User: The target is the DipZ thioredoxin-like C-terminal domain-containing protein from Actinomycetota.

Target sequence: MPLNGFALDGVWRVADESATARGGSALEAHFQARRVFLVLSSKGNRRRAVRVLLDGRPVSAAEAGADVRDGRLEVAAQRLYRLVSLPEVEDRTLRLELPPDVTGYAFTFG

Starting minibinder: MSERKGYRLPSFEVGGYKIYVFLPNPKPDEESIPKLRRIVMASLPPELSEKEKEKIVEEVVKEYKKRQ

Computed backbone of the complex, before any changes:
């Protein structure tokens, strides 16, 4: 994965302004930042759990952003979700494993 | 299912942030600019003031308008 690159793995429906997970779906991003924010939604505002990994391991409590607990993010309403918060800038690889019907719109590293 | 690994989203580096966002049209138009404003505004950390967010959004829109 190149630095600052994105990879969509598994089945996704890519639309003009978003991509929606459709089966076996993952998102990988190589980033150089201390925080990760994503604008996500879930179909029908149903709570759907996304697994959040850093460098191949579930994000720890020390690495997790405010919306992640036990390596999982509960997505429902469309909003900004806080996935990762590190004490300083690091070079890491994010992996999300998503159930069907979770949609991503924008991804912010900083 | 056209793209898998190495798929690249348009990105912007502004105000110390790297922002990846889907663009509905590679060329800016009257429909795409307001959509970009909304999603970029929504993508910025809540700790930023409204003024700081607006500055970043304007820079993103300026950069988008330059792209072909």
């Amino acid at each position: 994965m190149p630095l600052n690159g994105f990879a969509l793995d598994g089945v996704w429906r890519v639309a003009d302004e978003s991509a929606t997970a459709r089966g076996g779906s993952a998102l990988e991003a190589h980033f150089q930042a201390r925080r990760v924010f994503l604008v996500l939604s879930s179909k029908g505002n149903r709570r759907r759990a996304v697994r959040v990994l850093l460098d191949g391991r579930p994000v720890s409590a020390a690495e997790a952003g405010a919306d992640v607990r036990d390596g999982r993010l509960e997505v429902a309403a469309q909003r900004l979700y806080r996935l990762v918060s590190l004490p300083e800038v690091e070079d890491r690889t994010l992996r999300l494993e998503l159930p069907p019907d979770v949609t991503g719109y924008a991804f912010t590293f900083g | 299912m056209s793209e898998r690994k190495g798929y690249r989203l348009p990105s912007f580096e502004v105000g110390g942030y790297k922002i990846y966002v889907f663009l509905p049209n590679p060329k800016p138009d009257e429909e795409s600019i307001p959509k970009l404003r909304r999603i970029v505004m929504a993508s910025l950390p809540p700790e930023l003031s409204e003024k700081e967010k607006e500055k970043i959004v304007e820079e993103v829109v300026k950069e988008y308008k330059k792209r072909q």

Model: All structures and effects on binding here are informed guesses from computation, not measured results.

User: Binder R8 grazes target P2, and binder P45 rests against target F37. Does R8I with P45M make this binder stickier?

Model: No, it is predicted to be much less sticky. I8 meets P2 and M45 keeps F37, but binder Y17 and S43 lose hydrogen bonds to target R35 and T108. Proline's rigidity may help position this region, though neither edit is isolated.

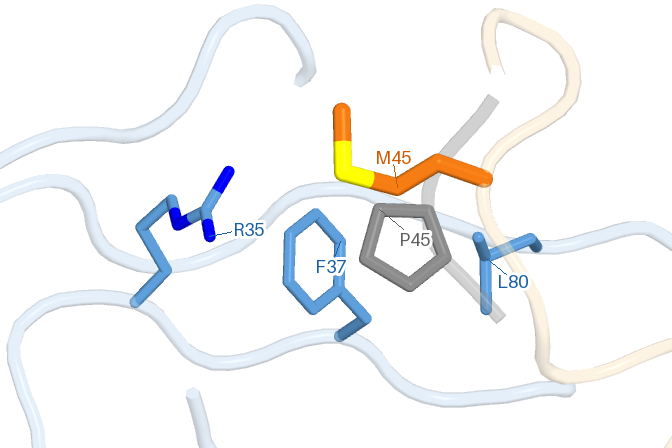
P45M near target R35, F37 and L80, with the old side chain gray, the new orange and target residues blue. The close-ups each come from a single predicted structure, whose polar contacts are dashed; the text goes by what most predictions agree on, which may be fewer bonds.

User: Binder L44 brushes target L80, and binder E47 forms a salt bridge with target R82. Evaluate the effect of L44Y with E47T.

Model: Predicted affinity decreases. Y44 adds little, T47 has no lasting contact, and the binder shifts. Removing an acid beside the target's arginines plausibly contributes.

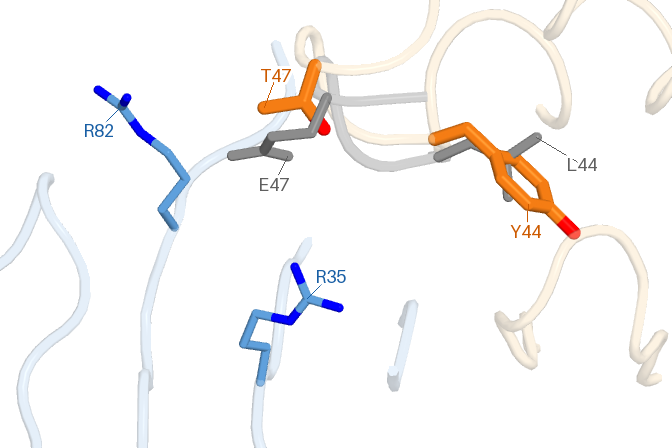
L44Y and E47T with target R35 and R82.

User: Binder V21 lightly contacts target Y105 and A106, and binder A42 grazes target V39 and L80. Might V21A with A42G bind more poorly?

Model: Yes, poorer binding is expected. Both smaller residues remain marginal contacts, and binder I39 loses target Y105. Trimming them may loosen the packing, and glycine can destabilize a helix.

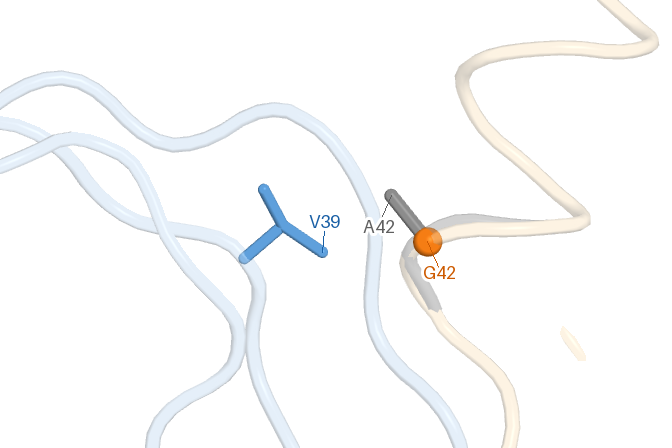
A42G beside target V39.

User: Binder Y20 hydrogen-bonds to the backbones of target N4 and F107 and lies against F6, F107 and F109. Do Y20N and L44F, the latter near target L80, make the binder stickier?

Model: No, it is predicted to be far less sticky, with no reliable placement on the target. Polar asparagine may suit that aromatic patch poorly, but L44F could also be responsible.

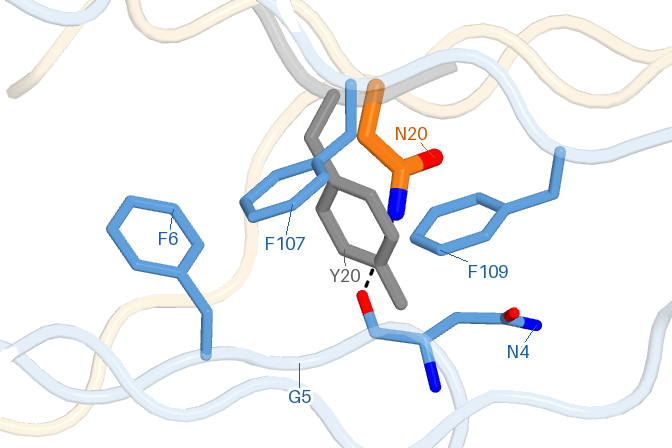
Y20N with target N4, G5, F6, F107 and F109.

User: Binder S43 hydrogen-bonds to target T108 through both backbone and side chain. How does S43M affect affinity?

Model: Predicted affinity falls sharply, and the binding position becomes uncertain. Methionine lacks the hydroxyl and is probably too long for this snug spot at the helix's end.

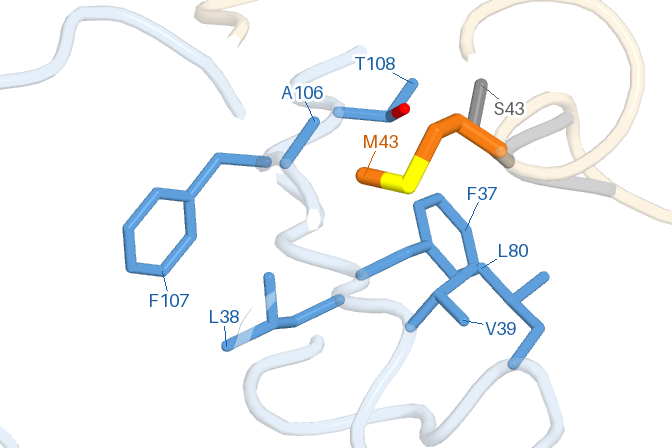
S43M among target F37, V39, L80, A106 and T108.

User: Binder P24 sits against target D16 and E17. Might P24Y bind more poorly?

Model: No; binding should be similar. Y24 contacts D16 and forms a backbone hydrogen bond with it, but binder M1 and L9 lose target contacts. Gains and losses seem to cancel, so the starting design remains the incumbent.

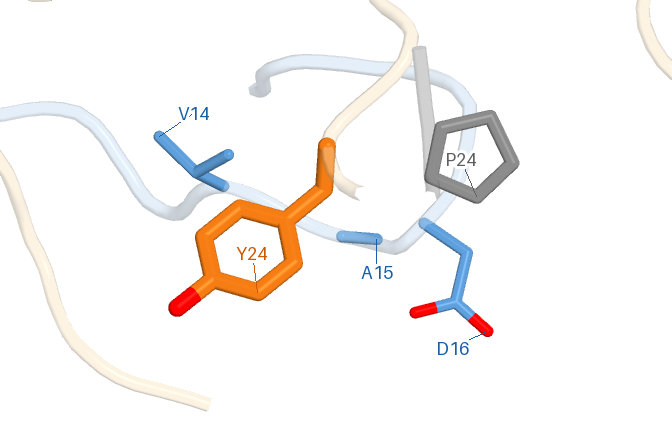
P24Y near target V14, A15 and D16, with the old binder overlaid on the new pose.

User: Binder F22 nestles among target E17, S18, A19, Y105 and F107. Does F22Y make the binder stickier?

Model: No, less sticky in the prediction. Y22 keeps only E17 and S18. Its hydroxyl probably fits poorly here, displacing the ring from its hydrophobic neighbors.

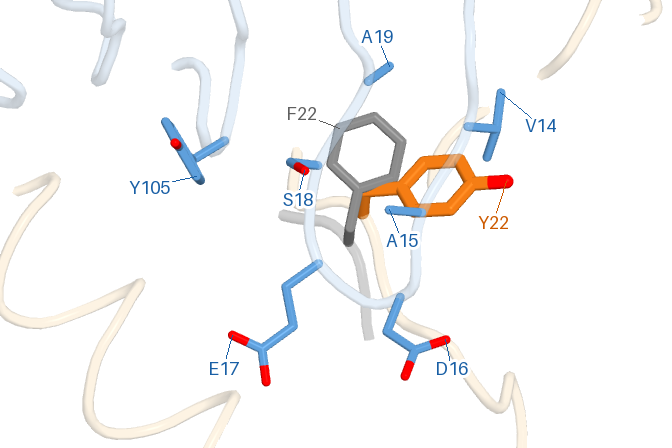
F22Y with target E17, S18, A19 and Y105.

User: Binder L23 just reaches target D16. Evaluate the effect of L23M.

Model: Predicted affinity increases, making this the incumbent. M23 lies against target E17, perhaps because its flexible chain reaches further. Binder R4 also gains a salt bridge with target E28, although it nears the like-charged R95.

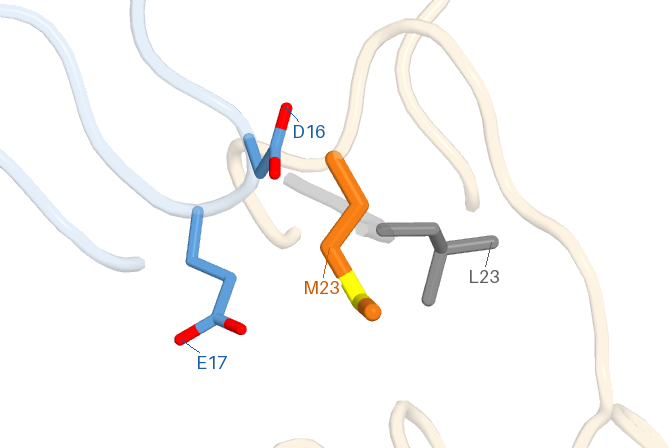
L23M beside target D16 and E17.

User: Binder S2 grazes target G10, and A42 skims target V39 and L80. Might S2A with A42I bind more poorly than the incumbent?

Model: Yes, much poorer binding is expected. No dependable bound arrangement emerges, so contacts cannot show which edit is responsible.

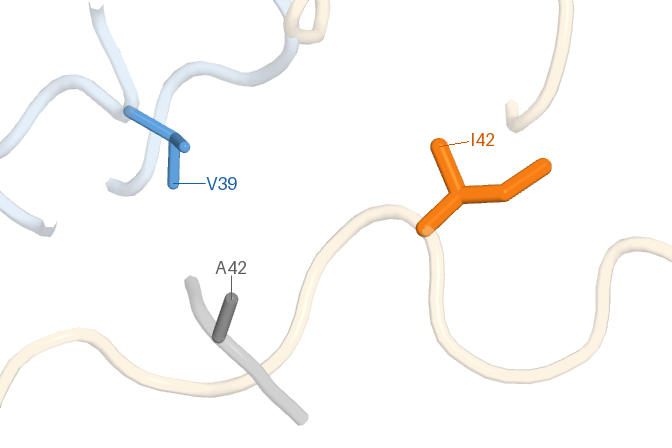
A42I near target V39, with the variant overlaid on the earlier design's pose.

User: Binder K5 shares a backbone hydrogen bond with target L8, and P24 now touches target V14. Does K5E with P24V make the binder stickier?

Model: No, it is modelled as less sticky. V24 bonds to the backbone of target D16, but E5 loses its bond and only skims V14. Reversing the charge near an acidic stretch of the target may unsettle the binder's N-terminal loop.

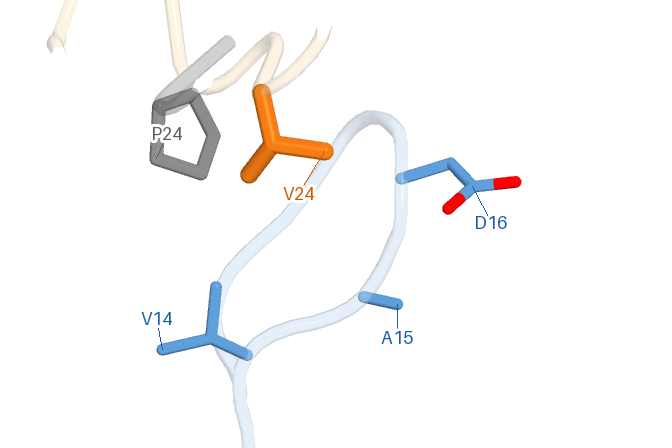
P24V with target V14, A15 and D16.

User: What is the effect of S2A alone, at that light contact with target G10?

Model: Predicted affinity decreases. A2 has no consistent contact, and binder F22 loses target L27 and its backbone bond to target S18. The local contacts don't explain these distant changes.

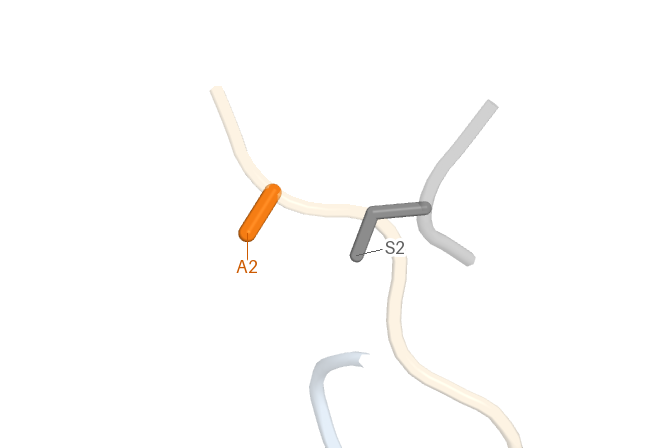
S2A, with the old binder overlaid on the new pose and no target residue close enough to draw.

User: Binder G16 skims target F109 and G110, and E47 now pairs with target R35. Might G16Y with E47M bind more poorly?

Model: Yes, far poorer binding is expected. Y16 gains nothing, and M47 cannot form the salt bridge. Both designs that remove this acid decline, though each has a second edit; here, the binder's turn may also need glycine.

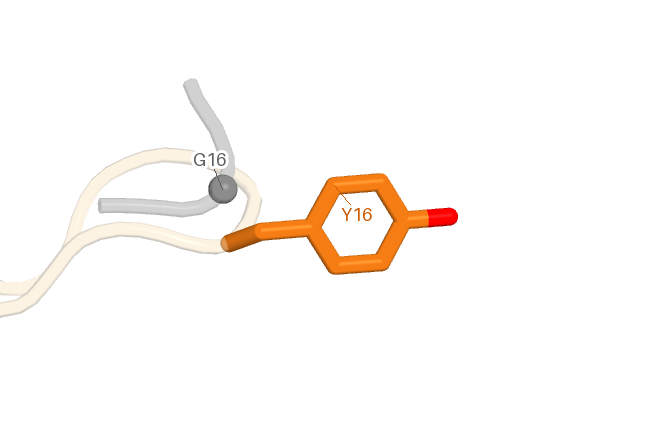
G16Y, with no target residue close enough to draw.

User: Binder Y7 touches target L8 and V14 and bonds to the F6 backbone. Binder K18 hydrogen-bonds to target N4 and F109. Does Y7H with K18D make the binder stickier?

Model: No, the prediction is less sticky. D18 keeps both bonds and rests against F109, whereas H7 retains only L8. That points tentatively to the smaller, more polar ring at 7.

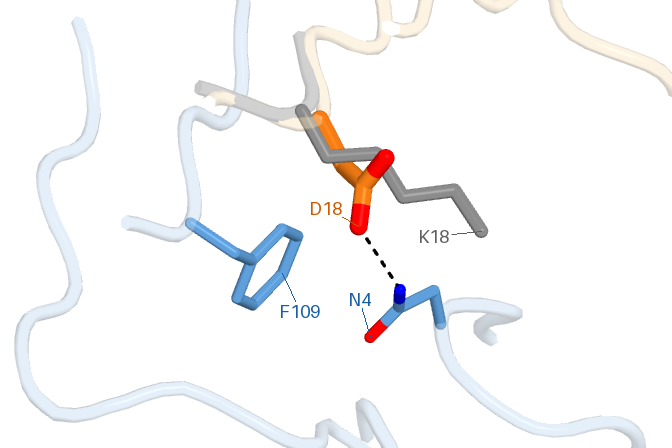
K18D with target N4 and F109.

User: Binder S2 lies by target G10, while binder K53 has no regular target contact. Evaluate S2A with K53L.

Model: Computed affinity decreases. A2 grazes target G10 and V11, L53 stays off the interface, and binder Y7 and F22 lose backbone bonds to the target. S2A alone also declines, so it may account for this.

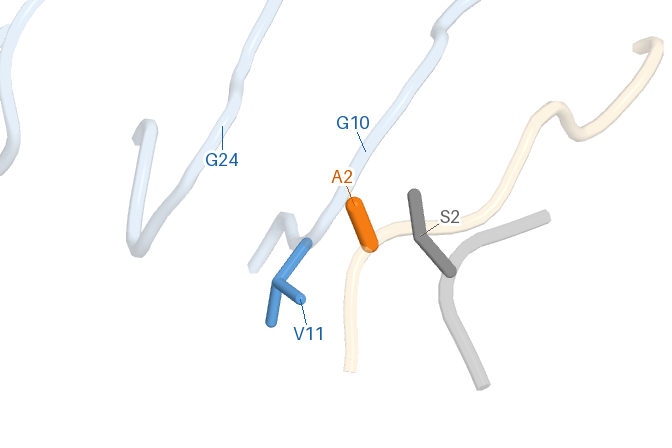
S2A with target G10, V11 and G24.

User: Neither binder M1 nor P10 steadily contacts the target in the incumbent. Might M1N with P10L bind more poorly?

Model: No; it should bind better, and it becomes the incumbent. N1 only brushes target R13 and L10 stays off the interface, but binder Y7 gains a hydrogen bond to target L8, and binder L9 reaches target F107. The benefit looks indirect, perhaps a reshaped loop or strand, and belongs to the pair.

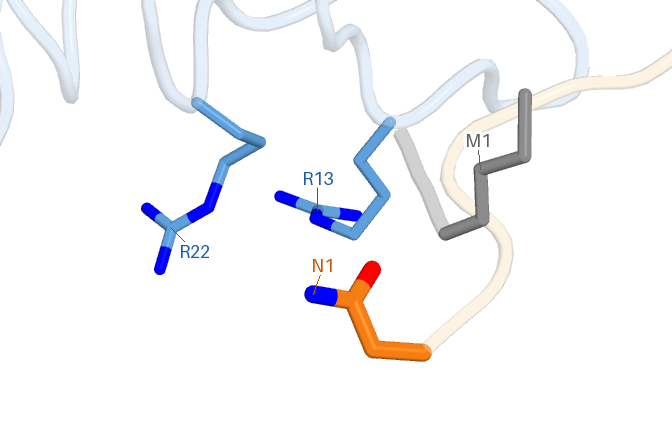
M1N near target R13 and R22, with the old binder overlaid on the new pose.

User: Binder E3 brushes target V11 and W12, and L44 still skims target L80. Does E3Q with L44N make the binder stickier?

Model: No, it is expected to be less sticky. Q3 loses its contact, N44 remains marginal, and binder I39 loses target A106. Every design replacing L44 declines, so leucine may support the fold, though it is never changed alone.

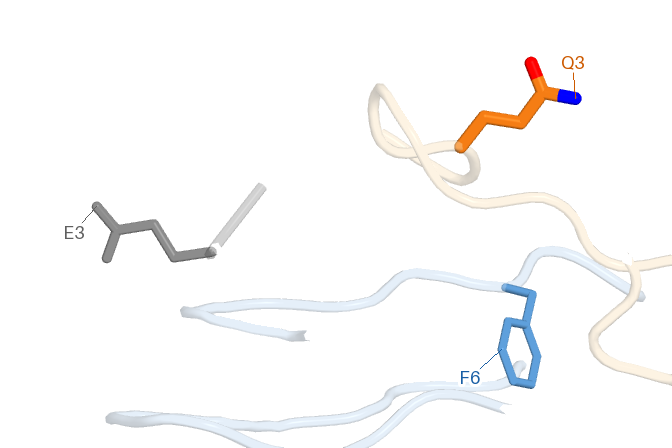
E3Q with target F6, and the old binder overlaid on the new pose.

User: Binder Y20 covers target F6, F107 and F109 and bonds to the N4 and F107 backbones, while A42 grazes target V39 and L80. Evaluate Y20A with A42I.

Model: Predicted affinity increases, and this becomes the incumbent. The binder shifts: A20 keeps F6 and the F107 backbone bond, I42 settles against V39, and binder K5 and Y7 regain backbone bonds to target L8 and F6. Since A42I fared badly alongside S2A, the smaller residue at 20 may let the binder accommodate isoleucine, but neither edit is isolated.

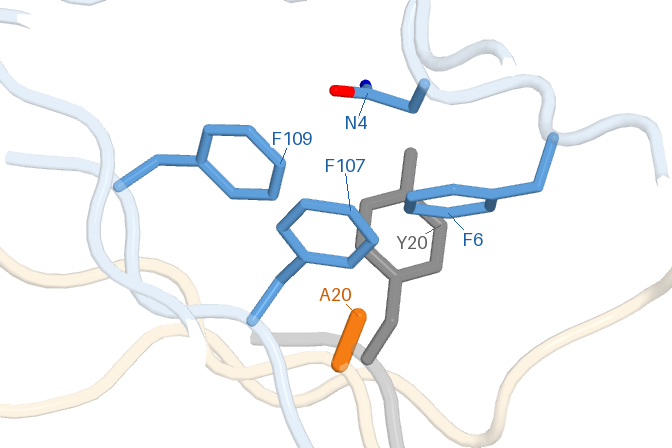
Y20A with target N4, F6, F107 and F109.

User: Which design is best overall, and what does this target want?

Model: The best carries M1N, P10L, Y20A, L23M and A42I. It is predicted to bind far better than the start, with a confidently modelled interface.

Final sequence: NSERKGYRLLSFEVGGYKIAVFMPNPKPDEESIPKLRRIVMISLPPELSEKEKEKIVEEVVKEYKKRQ

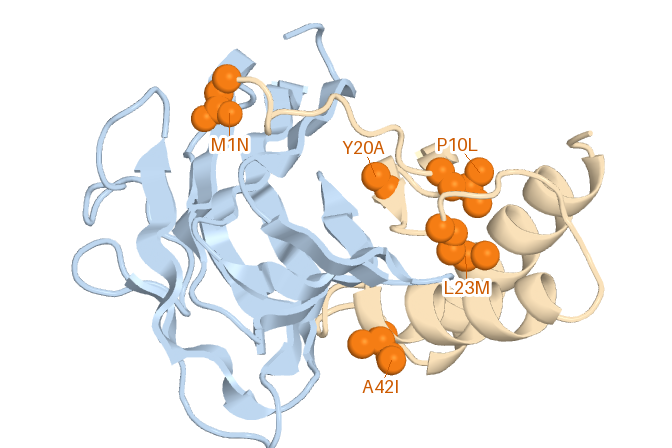
The final complex, with the target pale blue, the binder pale orange and side chains differing from the start as orange spheres.

The predictions favor backbone pairing along the target's strands: binder K5 and Y7 with target L8 and F6, and binder K18 and A20 with target F109 and F107. Position 20 need not be aromatic, at least alongside I42.

They also favor phenylalanine at binder 22, against target A19, L27, Y105 and F107, methionine at 23 against target E17, and small serine at 43 by target T108. Binder I39, I42 and P45 supply hydrophobic contact with target Y105, V39 and F37. Charges complete the interface, with binder R4 meeting target D9 and E28, binder K35 meeting target D16, and binder E47 meeting target R35.

The clearest edits to avoid are F22Y, S43M and S2A. Paired edits also suggest caution about replacing Y7, L44, P45 or the acid at 47.